Target, the FlgN protein from Actinomycetes: MTSSDNAQSYSAVSSMLWRERELLDLLLFKLTEERLILTDGATRWLAHANREVETVLGELRGIEVLRAAEVDHLAEGLGLLSAPTLSSIIDGSPEPWQTLLAEHRSALAGLVAEVRAITAENHQLLAAGARSVRETLMSLRAEAGTYDARGEAVTRTRGPLIVDEQA

Starting design, a 117-residue nanobody (VHH): QWQLVESGGGLVQAGGSLRLSCTASGFSVSTRVMGWYRQTAGNEREWVAFIFSDGVTFYADSVKGRFTISRDNAKNTVYLQMNSLKPEDTAVYYCAAYSGSRPEPSWGQGTPVTVSS

The predicted pose of the binder on its target:
């Protein structure tokens, strides 16, 4: 006799994975907006774009905590020992859940790859802009002989605009 | 820059109720994942409840049906209503906020809750 408690746990994990995919898609959109702002040179909007990216990253951190809790609960129901992963859950799951969870894992991996690619591009664009400002400030300093003639204030308030703390 | 200040902890008998408050400054609670964690001596902080920016709430299994997280956006405050308290709910309760700039949340100072039998 199959327990309906496992089916509810699988549904809870699936719901968290759908929400995570939705947030990754939103993150991809916000990073695309940031790329457009960077390539257009519309630097007045850059701080705002960065705050929107950070908001979605915070949402993703919350979802990761919830998913870990649901994966732990499901792993107990499956008799798995410690430190369960989505992959170990998939390997120990009966159908139809094994297939459904594997599809989630594949979709998440694809979205993460896209996010990493655009984050790297945004980081390169930001670094190129910061170098240009630094070179301009050095030129203005040489001509004026003072530091009060700083160039355009393209200021990094929080360092890179990428998700490097996400590992 | 971001600050979180908890209040409302104290000593209460089993079966009693407490309401914890977390007032934020430097950001709006309506735009961030806000939550409560708790910690007993010698253990890692344990997740208790979240409220997401869209208002959806989630609870750890150990507190479902007894605890309610809510927020008042006008006061920039998040609450944890704790009912039917048990001695195992004894812990220091921490408010948490996820900025997205780091993997770990920003924490308040903590407010101790003791539930006596």
């Amino acid at each position: 006799m199959t327990s309906s408690d496992n089916a509810q746990s699988y549904s809870a994990v699936s719901s968290m994975l759908w929400r995570e995919r939705e947030l990754l898609d939103l993150l991809l959109f916000k990073l695309t907006e940031e790329r457009l702002i960077l390539t257009d040179g519309a630097t007045r909007w850059l701080a705002h774009a960065n705050r929107e990216v950070e908001t979605v990253l915070g949402e993703l951190r919350g979802i990761e905590v919830l998913r870990a809790a649901e994966v732990d609960h499901l792993a107990e129901g499956l008799g798995l020992l410690s430190a369960p992963t989505l992959s170990s859950i998939i390997d120990g799951s009966p159908e139809p859940w094994q297939t459904l969870l594997a599809e989630h894992r594949s979709a998440l991996a694809g979205l993460v790859a896209e996010v990493r690619a655009i984050t790297a591009e945004n980081h390169q664009l930001l670094a190129a802009g910061a170098r240009s400002v630094r070179e301009t400030l050095m030129s203005l300093r040489a001509e004026a002989g003072t530091y009060d003639a700083r160039g355009e204030a393209v200021t990094r308030t929080r360092g890179p605009l990428i998700v490097d703390e996400q590992a | 820059q971001w600050q979180l200040v908890e209040s409302g902890g104290g000593l209460v008998q089993a079966g009693g109720s407490l309401r914890l408050s977390c007032t934020a400054s430097g950001f709006s609670v309506s735009t961030r994942v806000m939550g409560w964690y708790r910690q007993t001596a010698g253990n890692e902080r344990e997740w208790v409840a979240f409220i997401f920016s869209d208002g959806v709430t989630f609870y750890a299994d150990s507190v479902k049906g007894r605890f309610t997280i809510s927020r008042d956006n006008a006061k920039n405050t998040v609450y944890l209503q704790m009912n039917s308290l048990k001695p195992e709910d004894t812990a220091v309760y921490y408010c948490a906020a996820y900025s997205g700039s780091r993997p770990e949340p920003s924490w308040g100072q903590g407010t101790p809750v003791t539930v006596s039998s």

The site was a helical surface of FlgN, where a nonpolar patch (M16, G62, I63, V65, L66, A69) lay beside charged R19, E59 and R61. The binder covered the patch with framework W47 and the CDR2 residues F50, F52 and F58. Binder S53 hydrogen-bonded to target E59, and binder D54 formed a salt bridge with target R19. Numbering is sequential along each chain and follows no antibody scheme. All structures here were predicted, and the binding outcomes were computed from them rather than measured.

Trial 1 made G100->V in CDR3, where the glycine had only grazed target E54, L57 and G58. Benchmarked against the starting design, the variant ranked far lower for predicted binding. It could not be placed reliably on the target. The loop may have needed glycine's small size or its freedom to adopt unusual backbone angles.

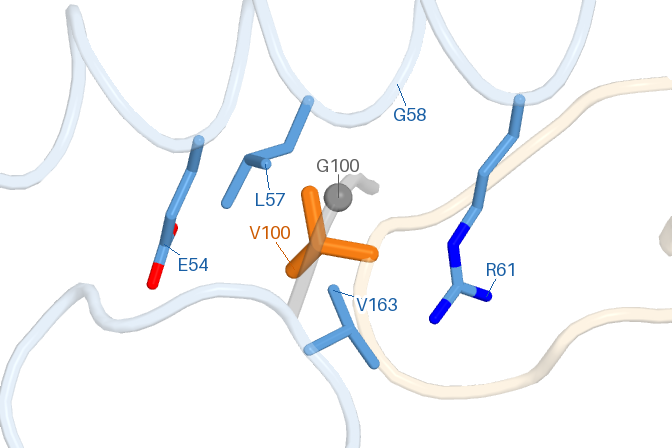
G100->V near target E54, L57, G58 and R61, with the old side chain gray, the new one orange and target residues blue. Here and below, any dashes link polar atoms that lie close in one sampled model; the text counts only contacts that most of the models share.

Trial 2 made V33->N in CDR1, replacing a valine that rested against target E59. The variant was predicted to be a much worse binder than the starting design. Its position on the target was uncertain, but a polar amide was plausibly a poor substitute for a compact nonpolar side chain.

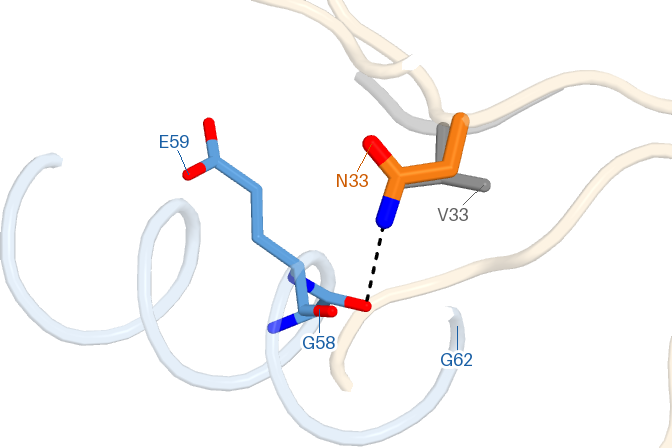
V33->N with target G58, E59 and G62.

Trial 3 made S101->N in CDR3, where the serine lightly touched target E54. The variant was expected to show weaker binding than the starting design. The asparagine lay against E54 and hydrogen-bonded to it, so the contacts did not explain the decline.

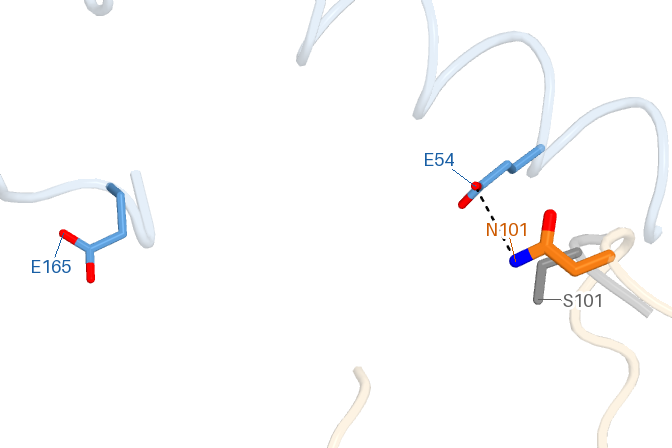
S101->N with target E54 and E165.

Trial 4 made G100->Y, at the glycine that skimmed target E54, L57 and G58. The modelled interface bound far worse than that of the starting design, and no dependable binding arrangement emerged. As with valine, a side chain here may have crowded the target helix or distorted the loop.

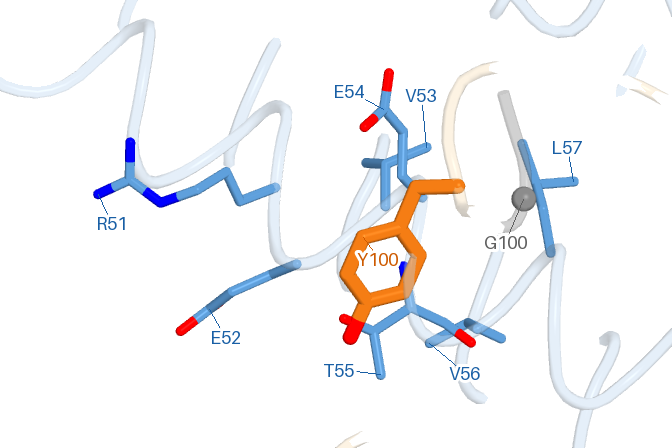
G100->Y, laid onto the earlier design's pose, with target residues R51 through L57.

Trial 5 made R32->H in CDR1, replacing an arginine that hydrogen-bonded to target T55. The mutation seemed to enhance predicted affinity and was carried forward in the new best design so far. The histidine had no lasting target contact, and binder D61 now lay near the like-charged target E70. Neither change explained the gain, though the bond to T55 was apparently dispensable.

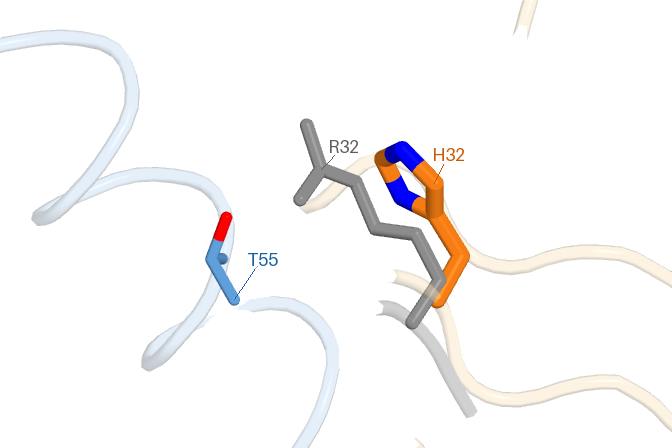
R32->H with target T55.

Trial 6 made F52->L in CDR2, where the ring lay against target R19, E59, G62, I63 and L66. Compared with the best design so far, the variant ranked far lower for predicted binding, and its placement was unreliable. Leucine is nonpolar too, which suggested that the ring's size and flat shape mattered.

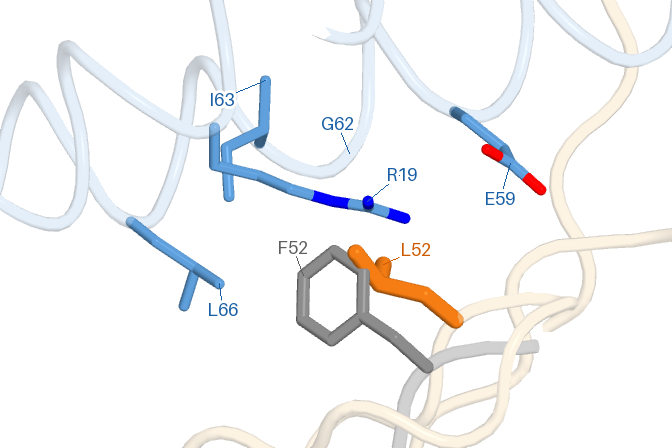
F52->L with target R19, E59, G62, I63 and L66.

Trial 7 made F52->D, exchanging the same ring for a short acidic side chain. The variant was computed to be a far worse binder than the best design so far. No trustworthy complex emerged. Loss of the ring was the likely cause, perhaps compounded by a negative charge near target E59.

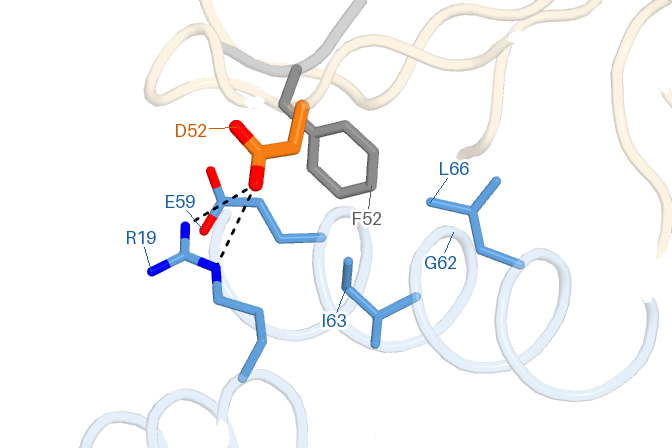
F52->D with target R19, E59, G62, I63 and L66.

Trial 8 made Y98->F in CDR3, removing the hydroxyl from a ring that leaned on target G58 and R61. The variant was expected to bind much more strongly than the best design so far, and Y98->F was kept alongside R32->H. The phenylalanine only brushed target G58, R61, G62 and V65, but contacts shifted elsewhere. Binder W47 traded target V65 and A69 for M16, binder F50 left target V65, binder V56 met target R19, and binder D54 came near the like-charged target E59. Losing the hydroxyl may have let the nanobody settle differently, or spared it the cost of partly burying a polar group.

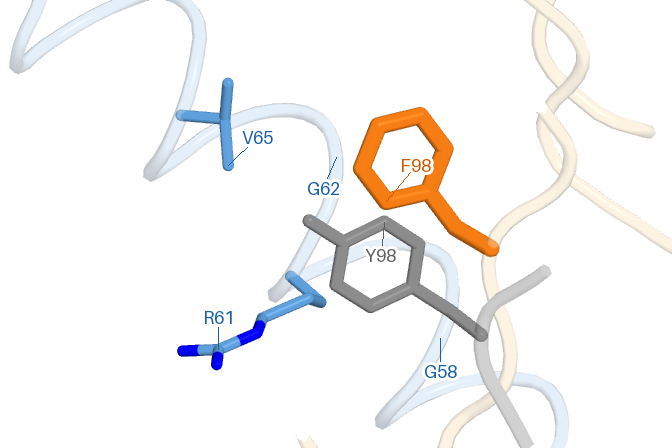
Y98->F with target G58, R61, G62 and V65.

Trial 9 made T31->S in CDR1, where the threonine had glancing contacts with target T55 and E59. The modelled interface bound about as well as that of the best design so far, and the mutation was not kept. The serine grazed only T55, suggesting that the lost methyl group had contributed little.

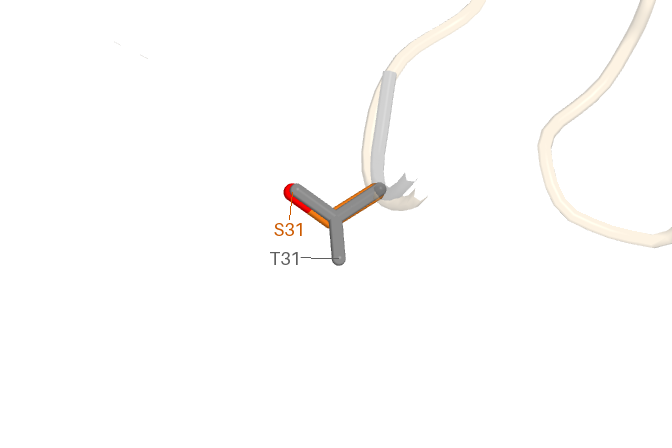
T31->S, with no target residue close enough to be drawn.

Trial 10 made F52->Q, at the ring that spanned target R19, E59, G62, I63 and L66. The mutation seemed to diminish predicted affinity sharply relative to the best design so far. The glutamine hydrogen-bonded to R19 and to both the side chain and backbone of E59, against which it rested, while binder F58 lost contact with target S15. The new bonds apparently could not replace the ring's coverage of G62, I63 and L66.

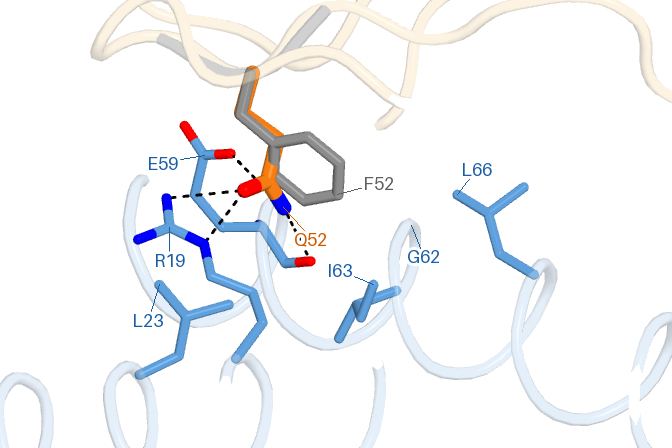
F52->Q with target R19, L23, E59, G62, I63 and L66.

Trial 11 made F52->T, putting a small branched residue in place of that ring. Against the best design so far, the variant ranked far lower for computed binding. It found no convincing position on the target, probably because threonine could not cover the same surface.

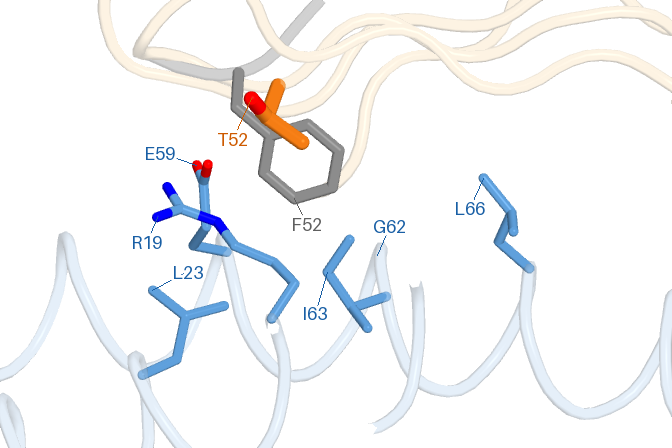
F52->T with target R19, L23, E59, G62, I63 and L66.

Trial 12 made S53->A in CDR2, where the serine hydrogen-bonded to target E59 through both its hydroxyl and its backbone. The variant was predicted to be a worse binder than the best design so far. Alanine retained only the backbone bond, so the hydroxyl's hold on the carboxylate had probably been useful.

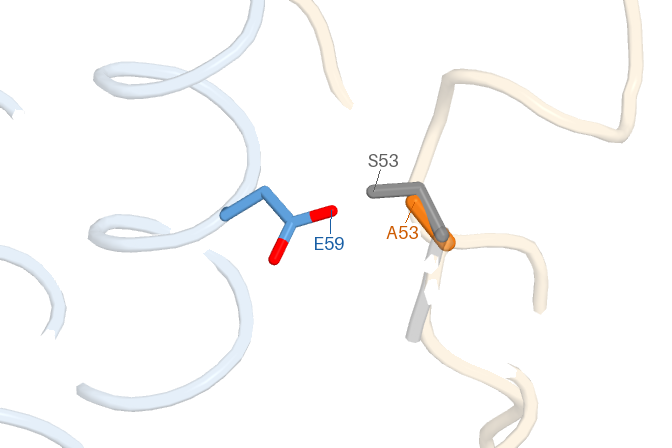
S53->A with target E59.

Trial 13 made V56->Y in CDR2, where the valine sat against target R19. The variant was expected to bind about on par with the best design so far and was not adopted. The tyrosine also lay against R19, and its extra bulk seemed to add nothing.

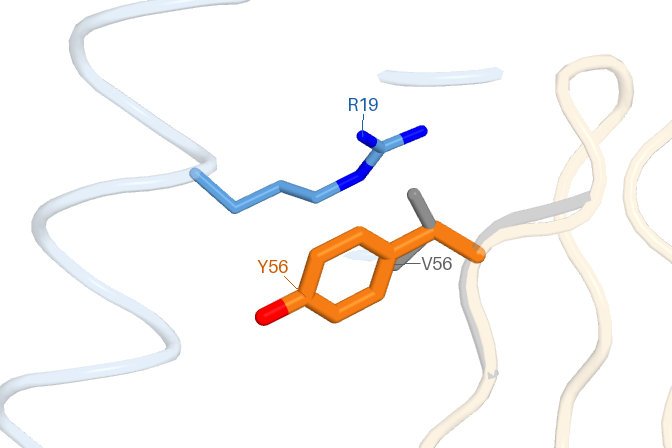
V56->Y with target R19, the old binder laid onto the new pose.

Trial 14 made S99->I in CDR3, where the serine just reached target G58. The modelled interface bound worse than that of the best design so far. The isoleucine made no consistent target contact. Binder W47 and F50 returned to target V65, with W47 also regaining A69 and leaving M16, while binder F52 lost target R19 and binder D54 moved away from target E59. This partly reversed the shift seen with Y98->F, which may explain the decline.

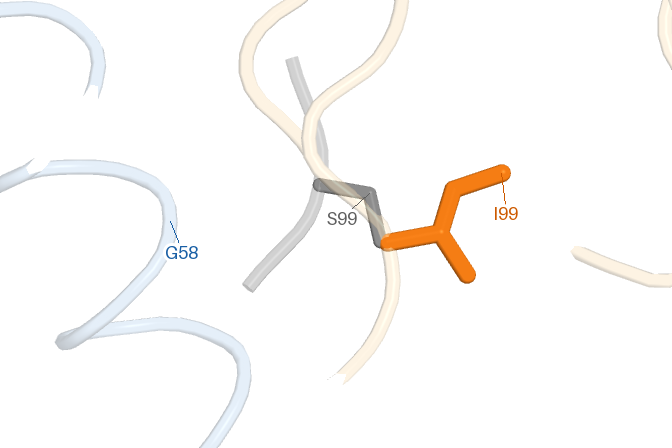
S99->I with target G58.

Trial 15 made F52->D, now with Y98->F in place, removing the ring from target R19, E59, G62, I63 and L66. The mutation seemed to reduce predicted affinity greatly compared with the best design so far. The variant could not be positioned reliably, suggesting that the improved interface still depended on the ring.

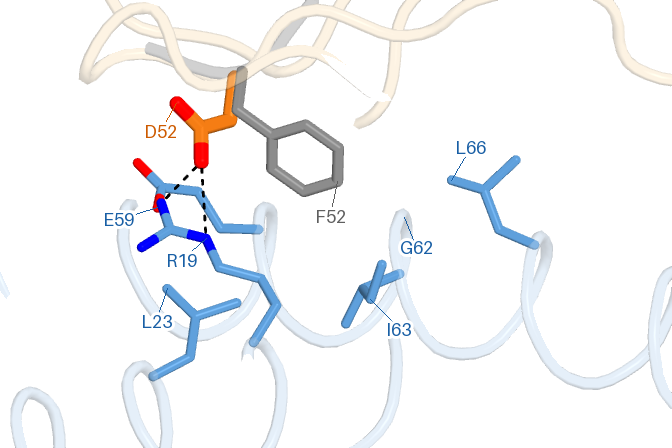
F52->D with target R19, L23, E59, G62, I63 and L66.

The best design overall was R32->H/Y98->F, which had a confidently modelled interface and ranked far above the start for predicted binding: QWQLVESGGGLVQAGGSLRLSCTASGFSVSTHVMGWYRQTAGNEREWVAFIFSDGVTFYADSVKGRFTISRDNAKNTVYLQMNSLKPEDTAVYYCAAFSGSRPEPSWGQGTPVTVSS

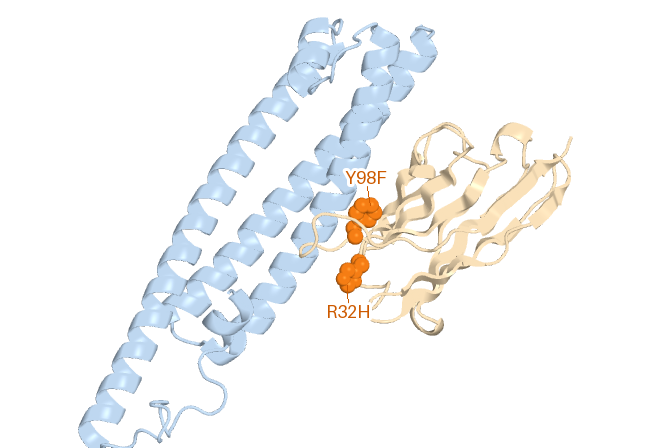
The final complex, with the target pale blue, the binder pale orange and the side chains that differ from the start as orange spheres.

For this target, the predictions favored an aromatic binder face, formed by W47, F50, F52 and F58, over target M16, G62, I63 and L66. Only F52 among these was tested, and leucine, aspartate, glutamine and threonine all fared far worse there. Beside that face, the predictions favored nonpolar V33 and the hydroxyl of S53 against target E59, while the untested binder D54 kept its salt bridge with target R19. In CDR3 they preferred phenylalanine to tyrosine at 98, along with small residues at 99 to 101, above all glycine at 100. Histidine was preferred to arginine at binder position 32, and positions 31 and 56 each tolerated the one substitution tried. The changes to avoid were removing the F52 ring, enlarging the small CDR3 residues and trading broad nonpolar contact for extra hydrogen bonds.